# Minibinder interface on a Gilvimarinus glycoside hydrolase

The binder covered a surface formed mostly by loops of a glycoside hydrolase family protein from Gilvimarinus. This surface combined aromatic side chains, a group of charged residues and a hydrophobic patch. All structures were computed, and every outcome reflects a prediction of interface quality rather than a measurement.

Target sequence: MPLSKPSLLLVASALLCACSHQASVSDHTDRNPSACEGKDSLRMVDYFKPMPLGNQSDKVWGAEGVLPRDIDNGLESAQAQPAWNYWDGKIIKGPEGKYHLFASRWSGDLTHYDWSKSIAVHAIGDSPKGPYQNPQPFFSDRDGLGHNITGGVLPDGRYYVVASDAGRAGDVFISDTIDGEFELQGTVTMEANGQSLEHAGANVSIIVRPDDTFMLVSRPGIVMLSDDIMGPYVAQGPSIWPTIEGYDNSKAEDPIVWYSGGLYHITLNWWDIRKARHLVSRNGIDNWVDTGIAYDPRLGFEYTDGSKNTWSLLERPGVLVENGHVTHFTFSALDVNKWDDMGNDAHGSKVLVVPFDGKCFDRALDAALP

Starting minibinder, 75 residues: GNEVAWLFFLLLFSRDDIDAFKRKDERLDVENDPDFIRARELLAQIQDIIENGGDEDDFIDLLDELREVFGRIFA

Folding the sequences together gives this model.
């Protein structure tokens, strides 16, 4: 047996002789120790960065204590009575340095609980934080009906969007170009405990793993894998939510999954106790660790001038991963309780974008995990 | 068992789906709407199976029907 995958072994040998060794890769060469010095917290909430000040509207949100509208951040209606409620949010970096936000909206004349009438929209911005502009429908199936919007980039470079809820249950849309017409592929299928389902349910998160397979996390907290974006998604074990001390499965919503820093991450929203949790695993299958508070609207988000914006609720997080780490989170943010958003008033929702120190967060997690 | 039924219900219906139905059901003009009547019945039957047990195939049928009824209500 020669040494004898000639290209691989010869290249590896030459690299070991000529430059860095394998230990330098395990020494976290993508870290800057001075930039992360003292950042040892495992709580996701401790890694949000101050939001840049934008152009503040002279219009305010209707709730006491929510700061004036920041029309340069994310996606919102700028009017005193918003024309649109915006929800969801997934940022995908596209060609020419543009950022593309996939989200949903319904008329500001309607209550929050009319979200079942949501239309999926696509908007474009020059920076990750926004502003995202010219929101437009991007598929015609069922007149663009879509809610609980997520998405990403396929291994072959095409773009996918997943819609769930409001008459959809893990419906996958694909386009060759980020600004093109997205075409419905169908609804994903799942297999668990000897049962098959033709649906993925109301809160679905799907990512592409480093090996080009697909991972789905469902609202009950079952991790699933597939060789195809359409499924079948096969359960890899029982629900992982019991990892969270004191979990209440009836309150769980909006799990999202991402891969960064060589780790698999999941956040889970505990809606009416306003307690989001973060879980992390090296292989994305087992040995999940609850690392504490992920986000909490009661803690608020700071701006660079020290002012703080506290939303009534945050849901539907999304991540922008650049160079292997999360740089920004999106949130669906609402200024009042859902029952109090009656429409035709100053209340409503926006896609909020918050910068995040994913590099230092991932470094702290990697150092703490076995 | 009750745990399996609970997991299937949570898979298909978020709490927000149930709350959206309840908010719409407060309207007087839907009191006698056949789809709203059927949704109330299905939710009661699903709740009974979750609490007291029942046939798994019957439970799955109730969930499938509720999904279709909600699809019409939320349209």
């Amino acid at each position: 047996m020669p040494l004898s995958k000639p290209s691989l072994l010869l290249v590896a040998s030459a690299l070991l002789c000529a430059c860095s060794h394998q230990a330098s890769v395990s020494d976290h060469t993508d870290r800057n120790p001075s930039a992360c010095e003292g950042k040892d917290s495992l709580r996701m909430v401790d890694y949000f960065k101050p939001m840049p000040l934008g152009n503040q509207s002279d219009k305010v949100w209707g709730a006491e204590g929510v700061l004036p509208r920041d029309i340069d951040n994310g996606l919102e209606s700028a009017q005193a009575q918003p024309a649109w409620n915006y929800w969801d949010g997934k940022i995908i970096k596209g060609p020419e340095g543009k950022y593309h936000l996939f989200a949903s909206r319904w008329s500001g004349d309607l209550t929050h609980y009319d979200w079942s009438k949501s239309i999926a929209v696509h908007a474009i911005g020059d920076s990750p934080k926004g502003p995202y502009q010219n929101p437009q429908p991007f598929f015609s199936d069922r007149d663009g009906l879509g809610h609980n919007i997520t998405g990403g980039v396929l291994p072959d470079g095409r773009y996918y969007v997943v819609a769930s809820d409001a008459g959809r249950a893990g419906d996958v849309f694909i386009s060759d170009t980020i600004d093109g017409e997205f075409e419905l592929q169908g609804t994903v299928t799942m297999e668990a405990n000897g049962q098959s389902l033709e649906h993925a349910g109301a809160n679905v998160s799907i990512i592409v793993r480093p090996d080009d397979t697909f991972m789905l996390v469902s609202r009950p907290g079952i991790v699933m894998l597939s060789d195809d974006i359409m499924g079948p998604y096969v359960a890899q074990g029982p629900s992982i939510w019991p990892t969270i001390e004191g979990y209440d499965n009836s309150k769980a919503e909006d799990p999202i999954v991402w891969y960064s820093g060589g780790l698999y991450h999941i956040t889970l929203n505990w809606w009416d106790i306003r307690k989001a949790r973060h879980l992390v695993s090296r292989n994305g299958i087992d040995n999940w660790v609850d690392t504490g508070i992920a986000y909490d609207p009661r803690l608020g988000f700071e701006y660079t001038d020290g002012s703080k914006n506290t939303w009534s609720l945050l849901e539907r997080p999304g991540v922008l991963v650049e160079n292997g780490h999360v740089t920004h989170f999106t949130f669906s943010a609402l200024d009042v309780n859902k029952w109090d958003d009656m429409g035709n008033d100053a209340h409503g929702s926006k896609v909020l974008v918050v910068p995040f120190d994913g590099k230092c967060f991932d470094r702290a997690l990697d150092a703490a995990l076995p | 068992g009750n745990e399996v039924a609970w997991l299937f219900f949570l898979l298909l219906f978020s709490r927000d789906d149930i709350d959206a139905f309840k908010r719409k059901d407060e309207r007087l003009d839907v009191e006698n709407d056949p789809d709203f009547i059927r949704a109330r019945e299905l939710l009661a039957q699903i709740q009974d199976i979750i609490e007291n047990g029942g046939d798994e195939d019957d439970f799955i049928d109730l969930l499938d029907e509720l999904r279709e009824v909600f699809g019409r209500i939320f349209a």

## Round 1: F8D/L12A

Predicted affinity fell sharply with F8D/L12A. In the starting design, these first-helix residues rested on the target, Phe8 against Leu197 and Leu12 against His199. The variant could not be placed reliably, perhaps because both changes removed hydrophobic surface.

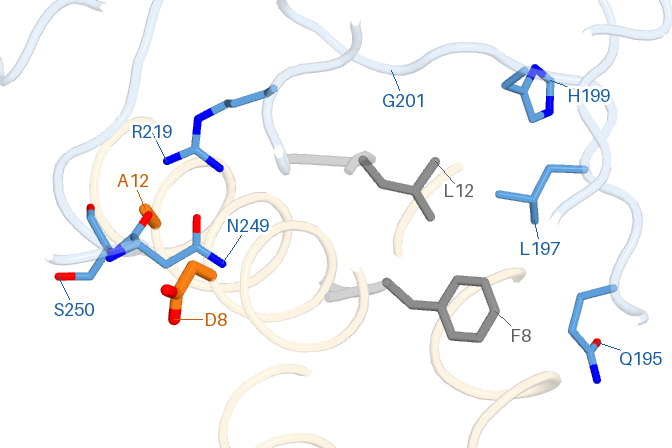
F8D/L12A overlaid on the earlier pose near Leu197 and His199, with old side chains gray, new ones orange and target residues blue. Here and below, any dashes link polar atoms that lie close in one sampled model; a bond that most other predictions lack is treated as absent in the text.

## Round 2: S14N/R15K

S14N/R15K was predicted to be strongly deleterious. Binder Ser14 had touched target Arg219, while Arg15 lay against target Trp271 and made a backbone hydrogen bond with Glu253. No dependable pose emerged. Lysine preserved the charge, so arginine's shape or serine's small size may have mattered.

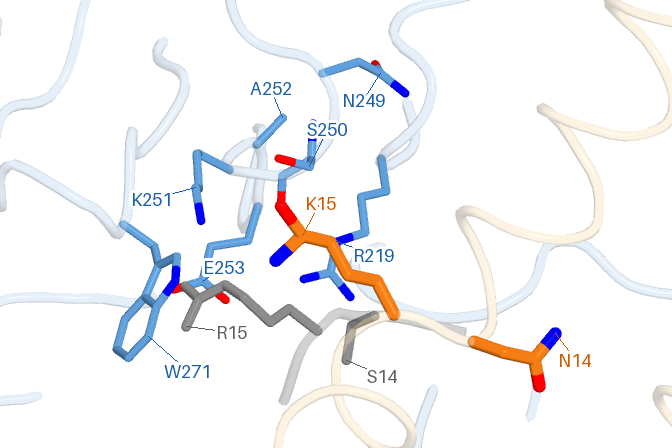
S14N/R15K with target Arg219, Glu253 and Trp271.

## Round 3: F8Y/S14V

Computed binding went far down with F8Y/S14V, and the pose became uncertain. Tyrosine added a hydroxyl to the ring that had met target Leu197, and valine replaced the small polar residue beside target Arg219. Either could have been responsible.

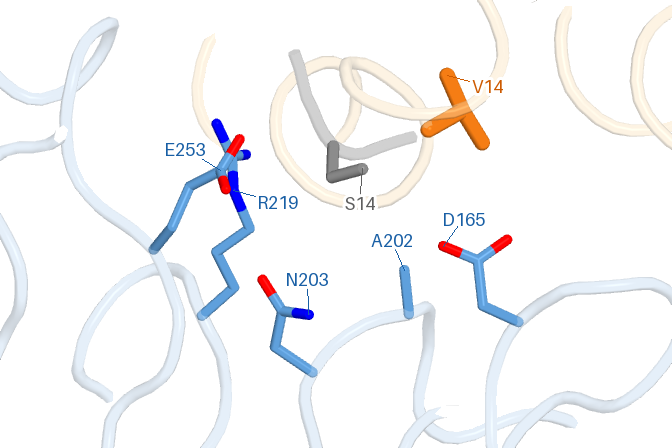
S14V overlaid on the earlier pose near target Asp165 and Arg219.

## Round 4: D17I/A20L

D17I/A20L caused a large fall in predicted affinity. In the binder's second helix, Asp17 had touched target Trp115 near the like-charged Asp165, and Ala20 had met target Tyr113. Added bulk may have outweighed any relief of repulsion, although no trustworthy pose was available to show this.

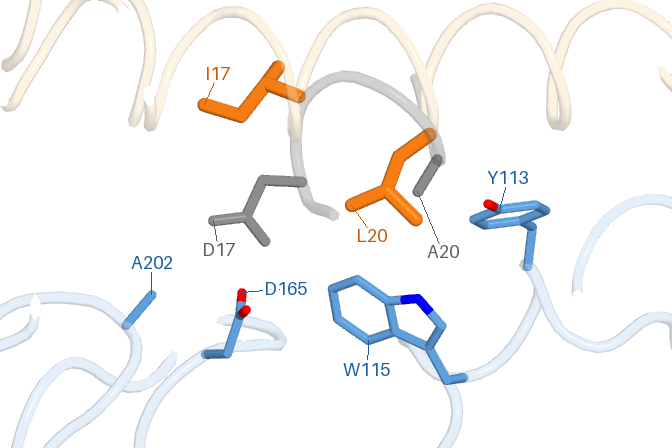
D17I/A20L overlaid on the earlier pose near target Tyr113, Trp115 and Asp165.

## Round 5: L11M/L12F

Predicted affinity rose sharply with L11M/L12F, which became the best design so far. Binder Leu11 had contacted target Met190, Leu197 and Pro220, whereas methionine met Pro220 and Ile222. Binder Phe12 kept the contact with target His199 and also covered Leu197.

Elsewhere, binder Leu10 gained target Pro220, binder Glu56 hydrogen-bonded to target Gln195, and binder Ser14 no longer touched target Arg219. A flexible chain beside a broad ring plausibly filled the hydrophobic patch better, but neither change was tested alone.

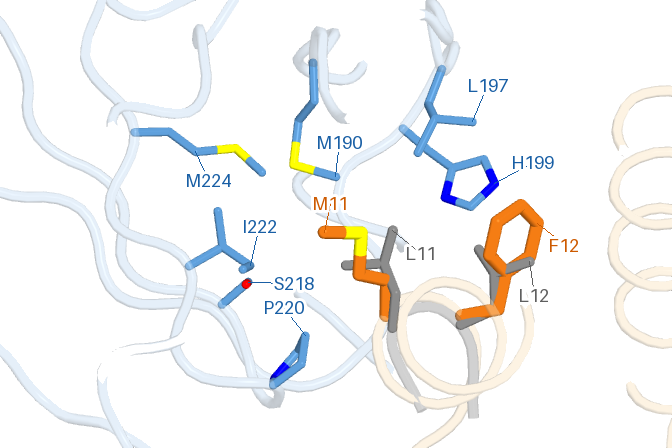
L11M/L12F with target Leu197, His199, Pro220 and Ile222.

## Round 6: E56L

E56L was predicted to be beneficial and was carried forward. Glu56, in the binder's fourth helix, had hydrogen-bonded to target Asn193 and Gln195; leucine simply rested against Gln195. Hydrogen bonds at a surface compete with water, so a nonpolar contact may have been worth more here.

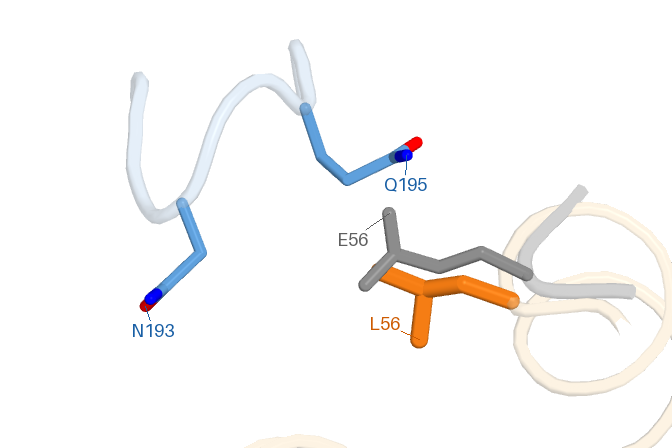
E56L with target Asn193 and Gln195.

## Round 7: M11R/R23E

With M11R/R23E, computed binding went down steeply and the binder had no reliable placement. In the best design so far, Met11 touched target Met190 and Pro220. Binder Arg23 lay against target Tyr113 and Trp339, hydrogen-bonding to the latter's backbone. Charge in the hydrophobic patch was a plausible cost, as was a shorter, acidic side chain beside the rings.

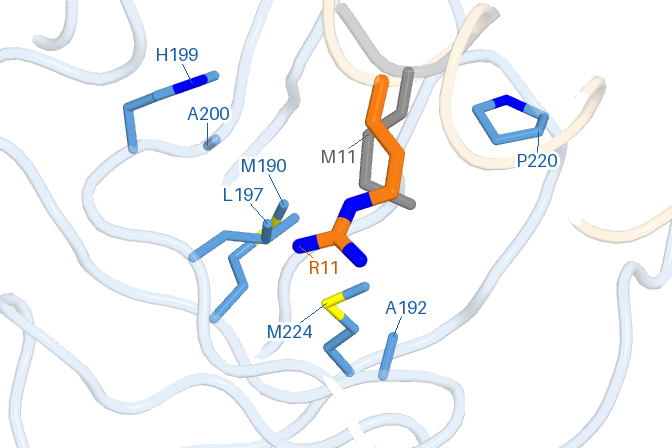
M11R overlaid on the earlier pose near target Met190, Leu197 and Pro220.

## Round 8: E26Y

E26Y was predicted to be highly deleterious. Binder Glu26 had only grazed target Trp339, and tyrosine found no consistent partner. Binder Met11 gained a backbone hydrogen bond with target Gly201. These contacts did not explain so large a loss.

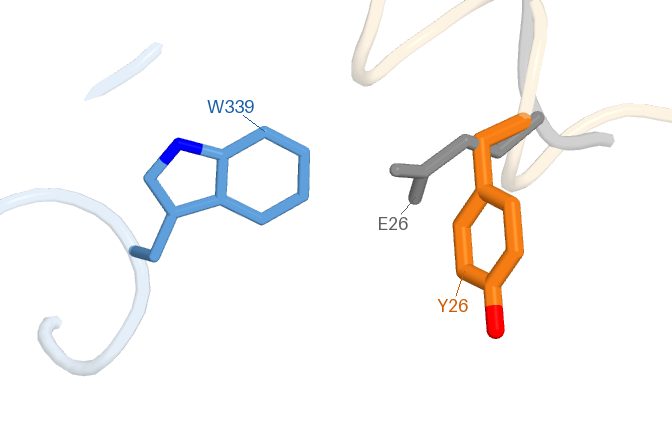
E26Y with target Trp339.

## Round 9: F13W/I60N

Predicted affinity fell a long way with F13W/I60N, leaving the pose unresolved. Phe13, in the loop after the binder's first helix, had made a backbone hydrogen bond to target Arg219, while Ile60 touched target Gln195 and Leu197. The larger ring may have disturbed the loop, or asparagine may have weakened a nonpolar contact.

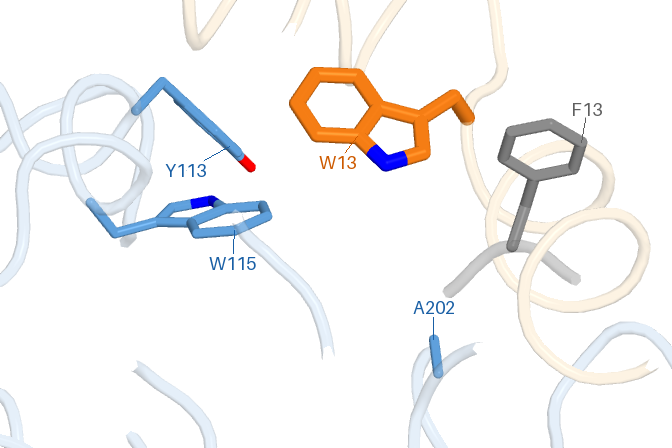
F13W overlaid on the earlier pose near target Tyr113, Trp115 and Ala202.

## Round 10: F13L

F13L alone sent computed binding far down, with no credible pose. Leucine could in principle have made the same backbone bond to target Arg219, so that contact did not account for the result. The phenyl ring may instead have supported the shape of the binder's loop.

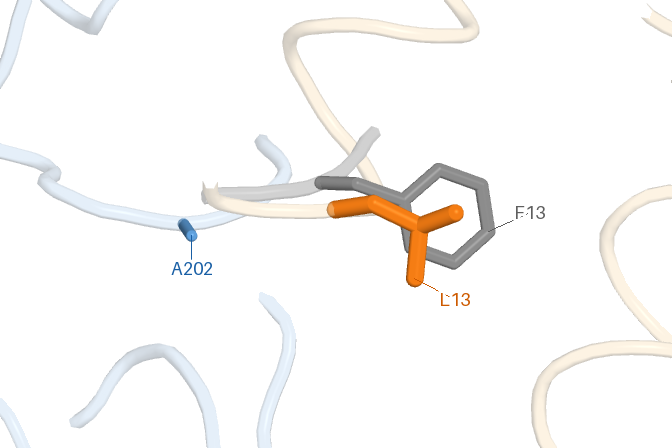
F13L with target Ala202.

## Round 11: D16F/D17S

D16F/D17S was predicted to be severely deleterious. Both binder aspartates had sat near target acids, Asp16 by Glu315 and Asp17 by Asp165. However, Asp16 also touched target Trp115 and formed a salt bridge with Lys338. Losing that bridge was a possible cause, though the variant's own contacts could not be assigned.

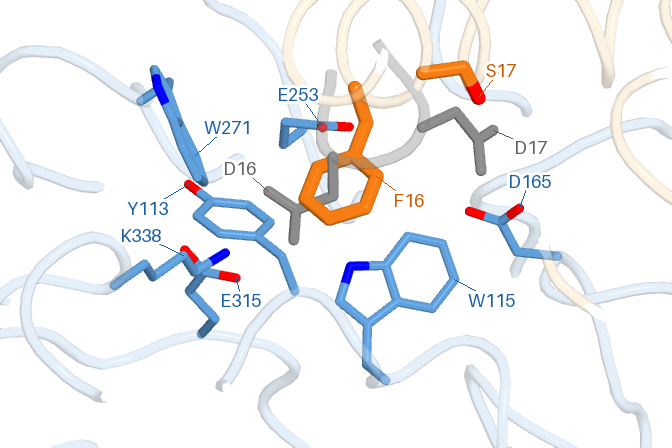
D16F/D17S overlaid on the earlier pose near target Trp115, Asp165 and Lys338.

## Round 12: W6N/A20M

W6N/A20M brought a steep fall in predicted affinity. Binder Trp6 had leaned on target Ser250, whereas asparagine only brushed Asn249. Binder Met20 kept alanine's contact with target Tyr113 and added Trp115 and Ser116. That extra reach either failed to offset the lost tryptophan or was itself unfavorable.

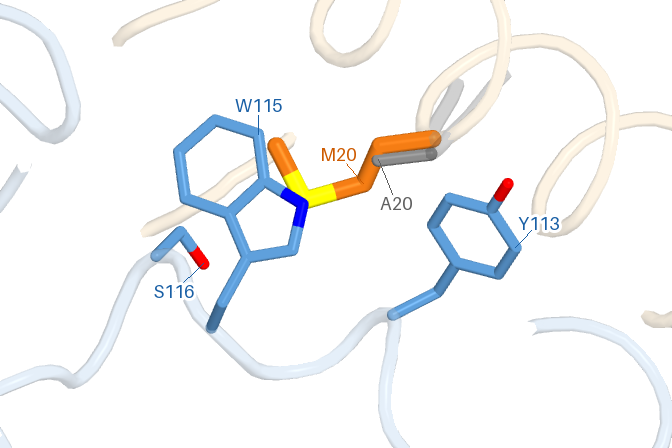
A20M with target Tyr113, Trp115 and Ser116.

## Round 13: R15E/D17Y

Computed binding went down heavily with R15E/D17Y, and no clear pose remained. Glutamate put a negative charge where binder Arg15 had met target Trp271 and Glu253, possibly causing repulsion. Tyrosine may also have crowded the space near target Asp165.

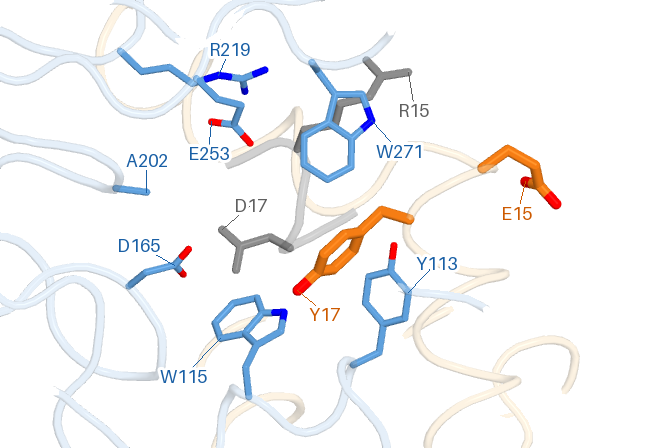
R15E/D17Y overlaid on the earlier pose near target Asp165, Glu253 and Trp271.

## Round 14: D17Q/I60Y

D17Q/I60Y was predicted to be roughly neutral and was not kept. Binder Gln17 replaced a like-charge pairing with a hydrogen bond to target Asp165, and it touched Trp115. Binder Tyr60 retained target Gln195 but lost Leu197. Hydrogen bonds from binder Ser14 to target Asp165 and from binder Met11 to target Ala202 also disappeared, so gains and losses may have cancelled.

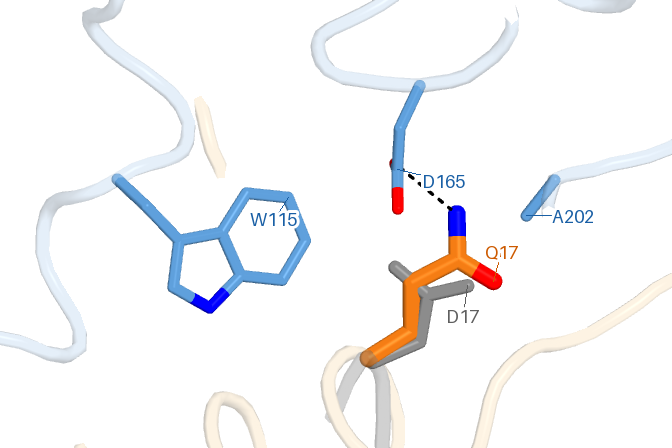
D17Q with target Trp115, Asp165 and Ala202.

## Round 15: R15N/D19W

With R15N/D19W, predicted affinity fell greatly and the binder's position was uncertain. Asparagine lacked the charge and reach of the arginine beside target Trp271. Tryptophan was much bulkier than binder Asp19, which had adjoined target Tyr113. Either difference could have spoiled the fit.

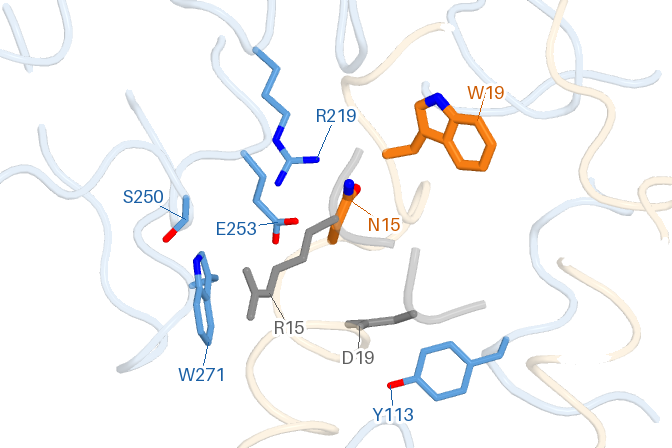
R15N/D19W overlaid on the earlier pose near target Tyr113, Glu253 and Trp271.

## Round 16: R23F/D64E

Computed binding went up with R23F/D64E, and both changes were kept. Binder Phe23 gave up arginine's hydrogen bond to the backbone of target Trp339, but still met Tyr113 and Trp339 and also reached Thr111 and Met342. Binder Glu64 preserved aspartate's hydrogen bond to target His199.

Binder Arg27 also gained target Met342, while binder Ile60 lost target Leu197. A phenyl ring plausibly suited the aromatic surroundings, although its contribution was not separated from that of D64E.

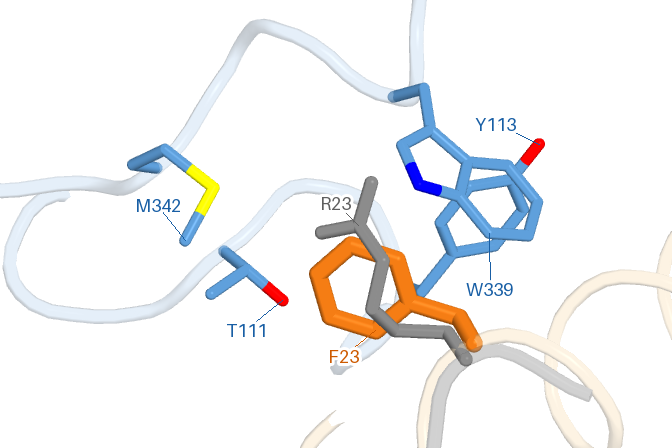
R23F with target Thr111, Tyr113, Trp339 and Met342.

## Best design and the target's preferences

The best design overall carried L11M/L12F/R23F/E56L/D64E. Its predicted binding was far above that of the start, and its interface was modelled with confidence.

Final sequence: GNEVAWLFFLMFFSRDDIDAFKFKDERLDVENDPDFIRARELLAQIQDIIENGGDLDDFIDLLEELREVFGRIFA

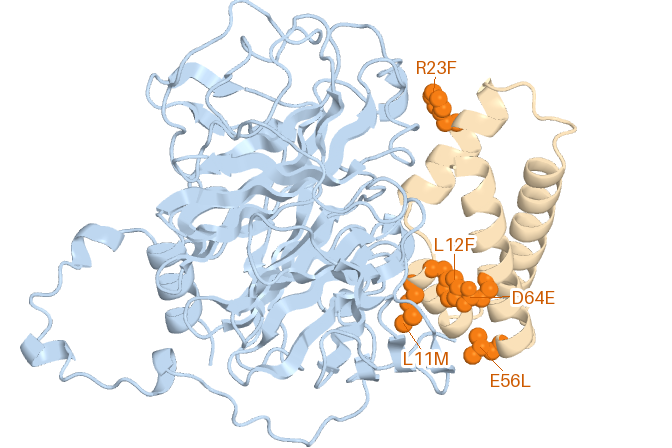
The whole final complex, with the target pale blue, the binder pale orange and side chains that differ from the start as orange spheres.

The predictions favored nonpolar side chains in two regions. Binder Phe8, Met11, Phe12 and Leu56 covered the target around Gln195, Leu197, His199, Pro220 and Ile222. A small Ala20 and an aromatic Phe23 met the target's group of Tyr113, Trp115 and Trp339.

Between these regions, the favored binder kept Phe13 in its loop, a small polar Ser14 bonded to target Asp165, and complementary charges: Arg15 with target Asp272 and Asp16 with target Lys338.

The clearest changes to avoid were F13L and E26Y, each predicted to be strongly deleterious alone. Evidence from paired changes was less specific, but it argued against charge at binder positions 8 and 11, bulk at 19 and 20, and replacement of Trp6, Ser14, Arg15 or Asp16.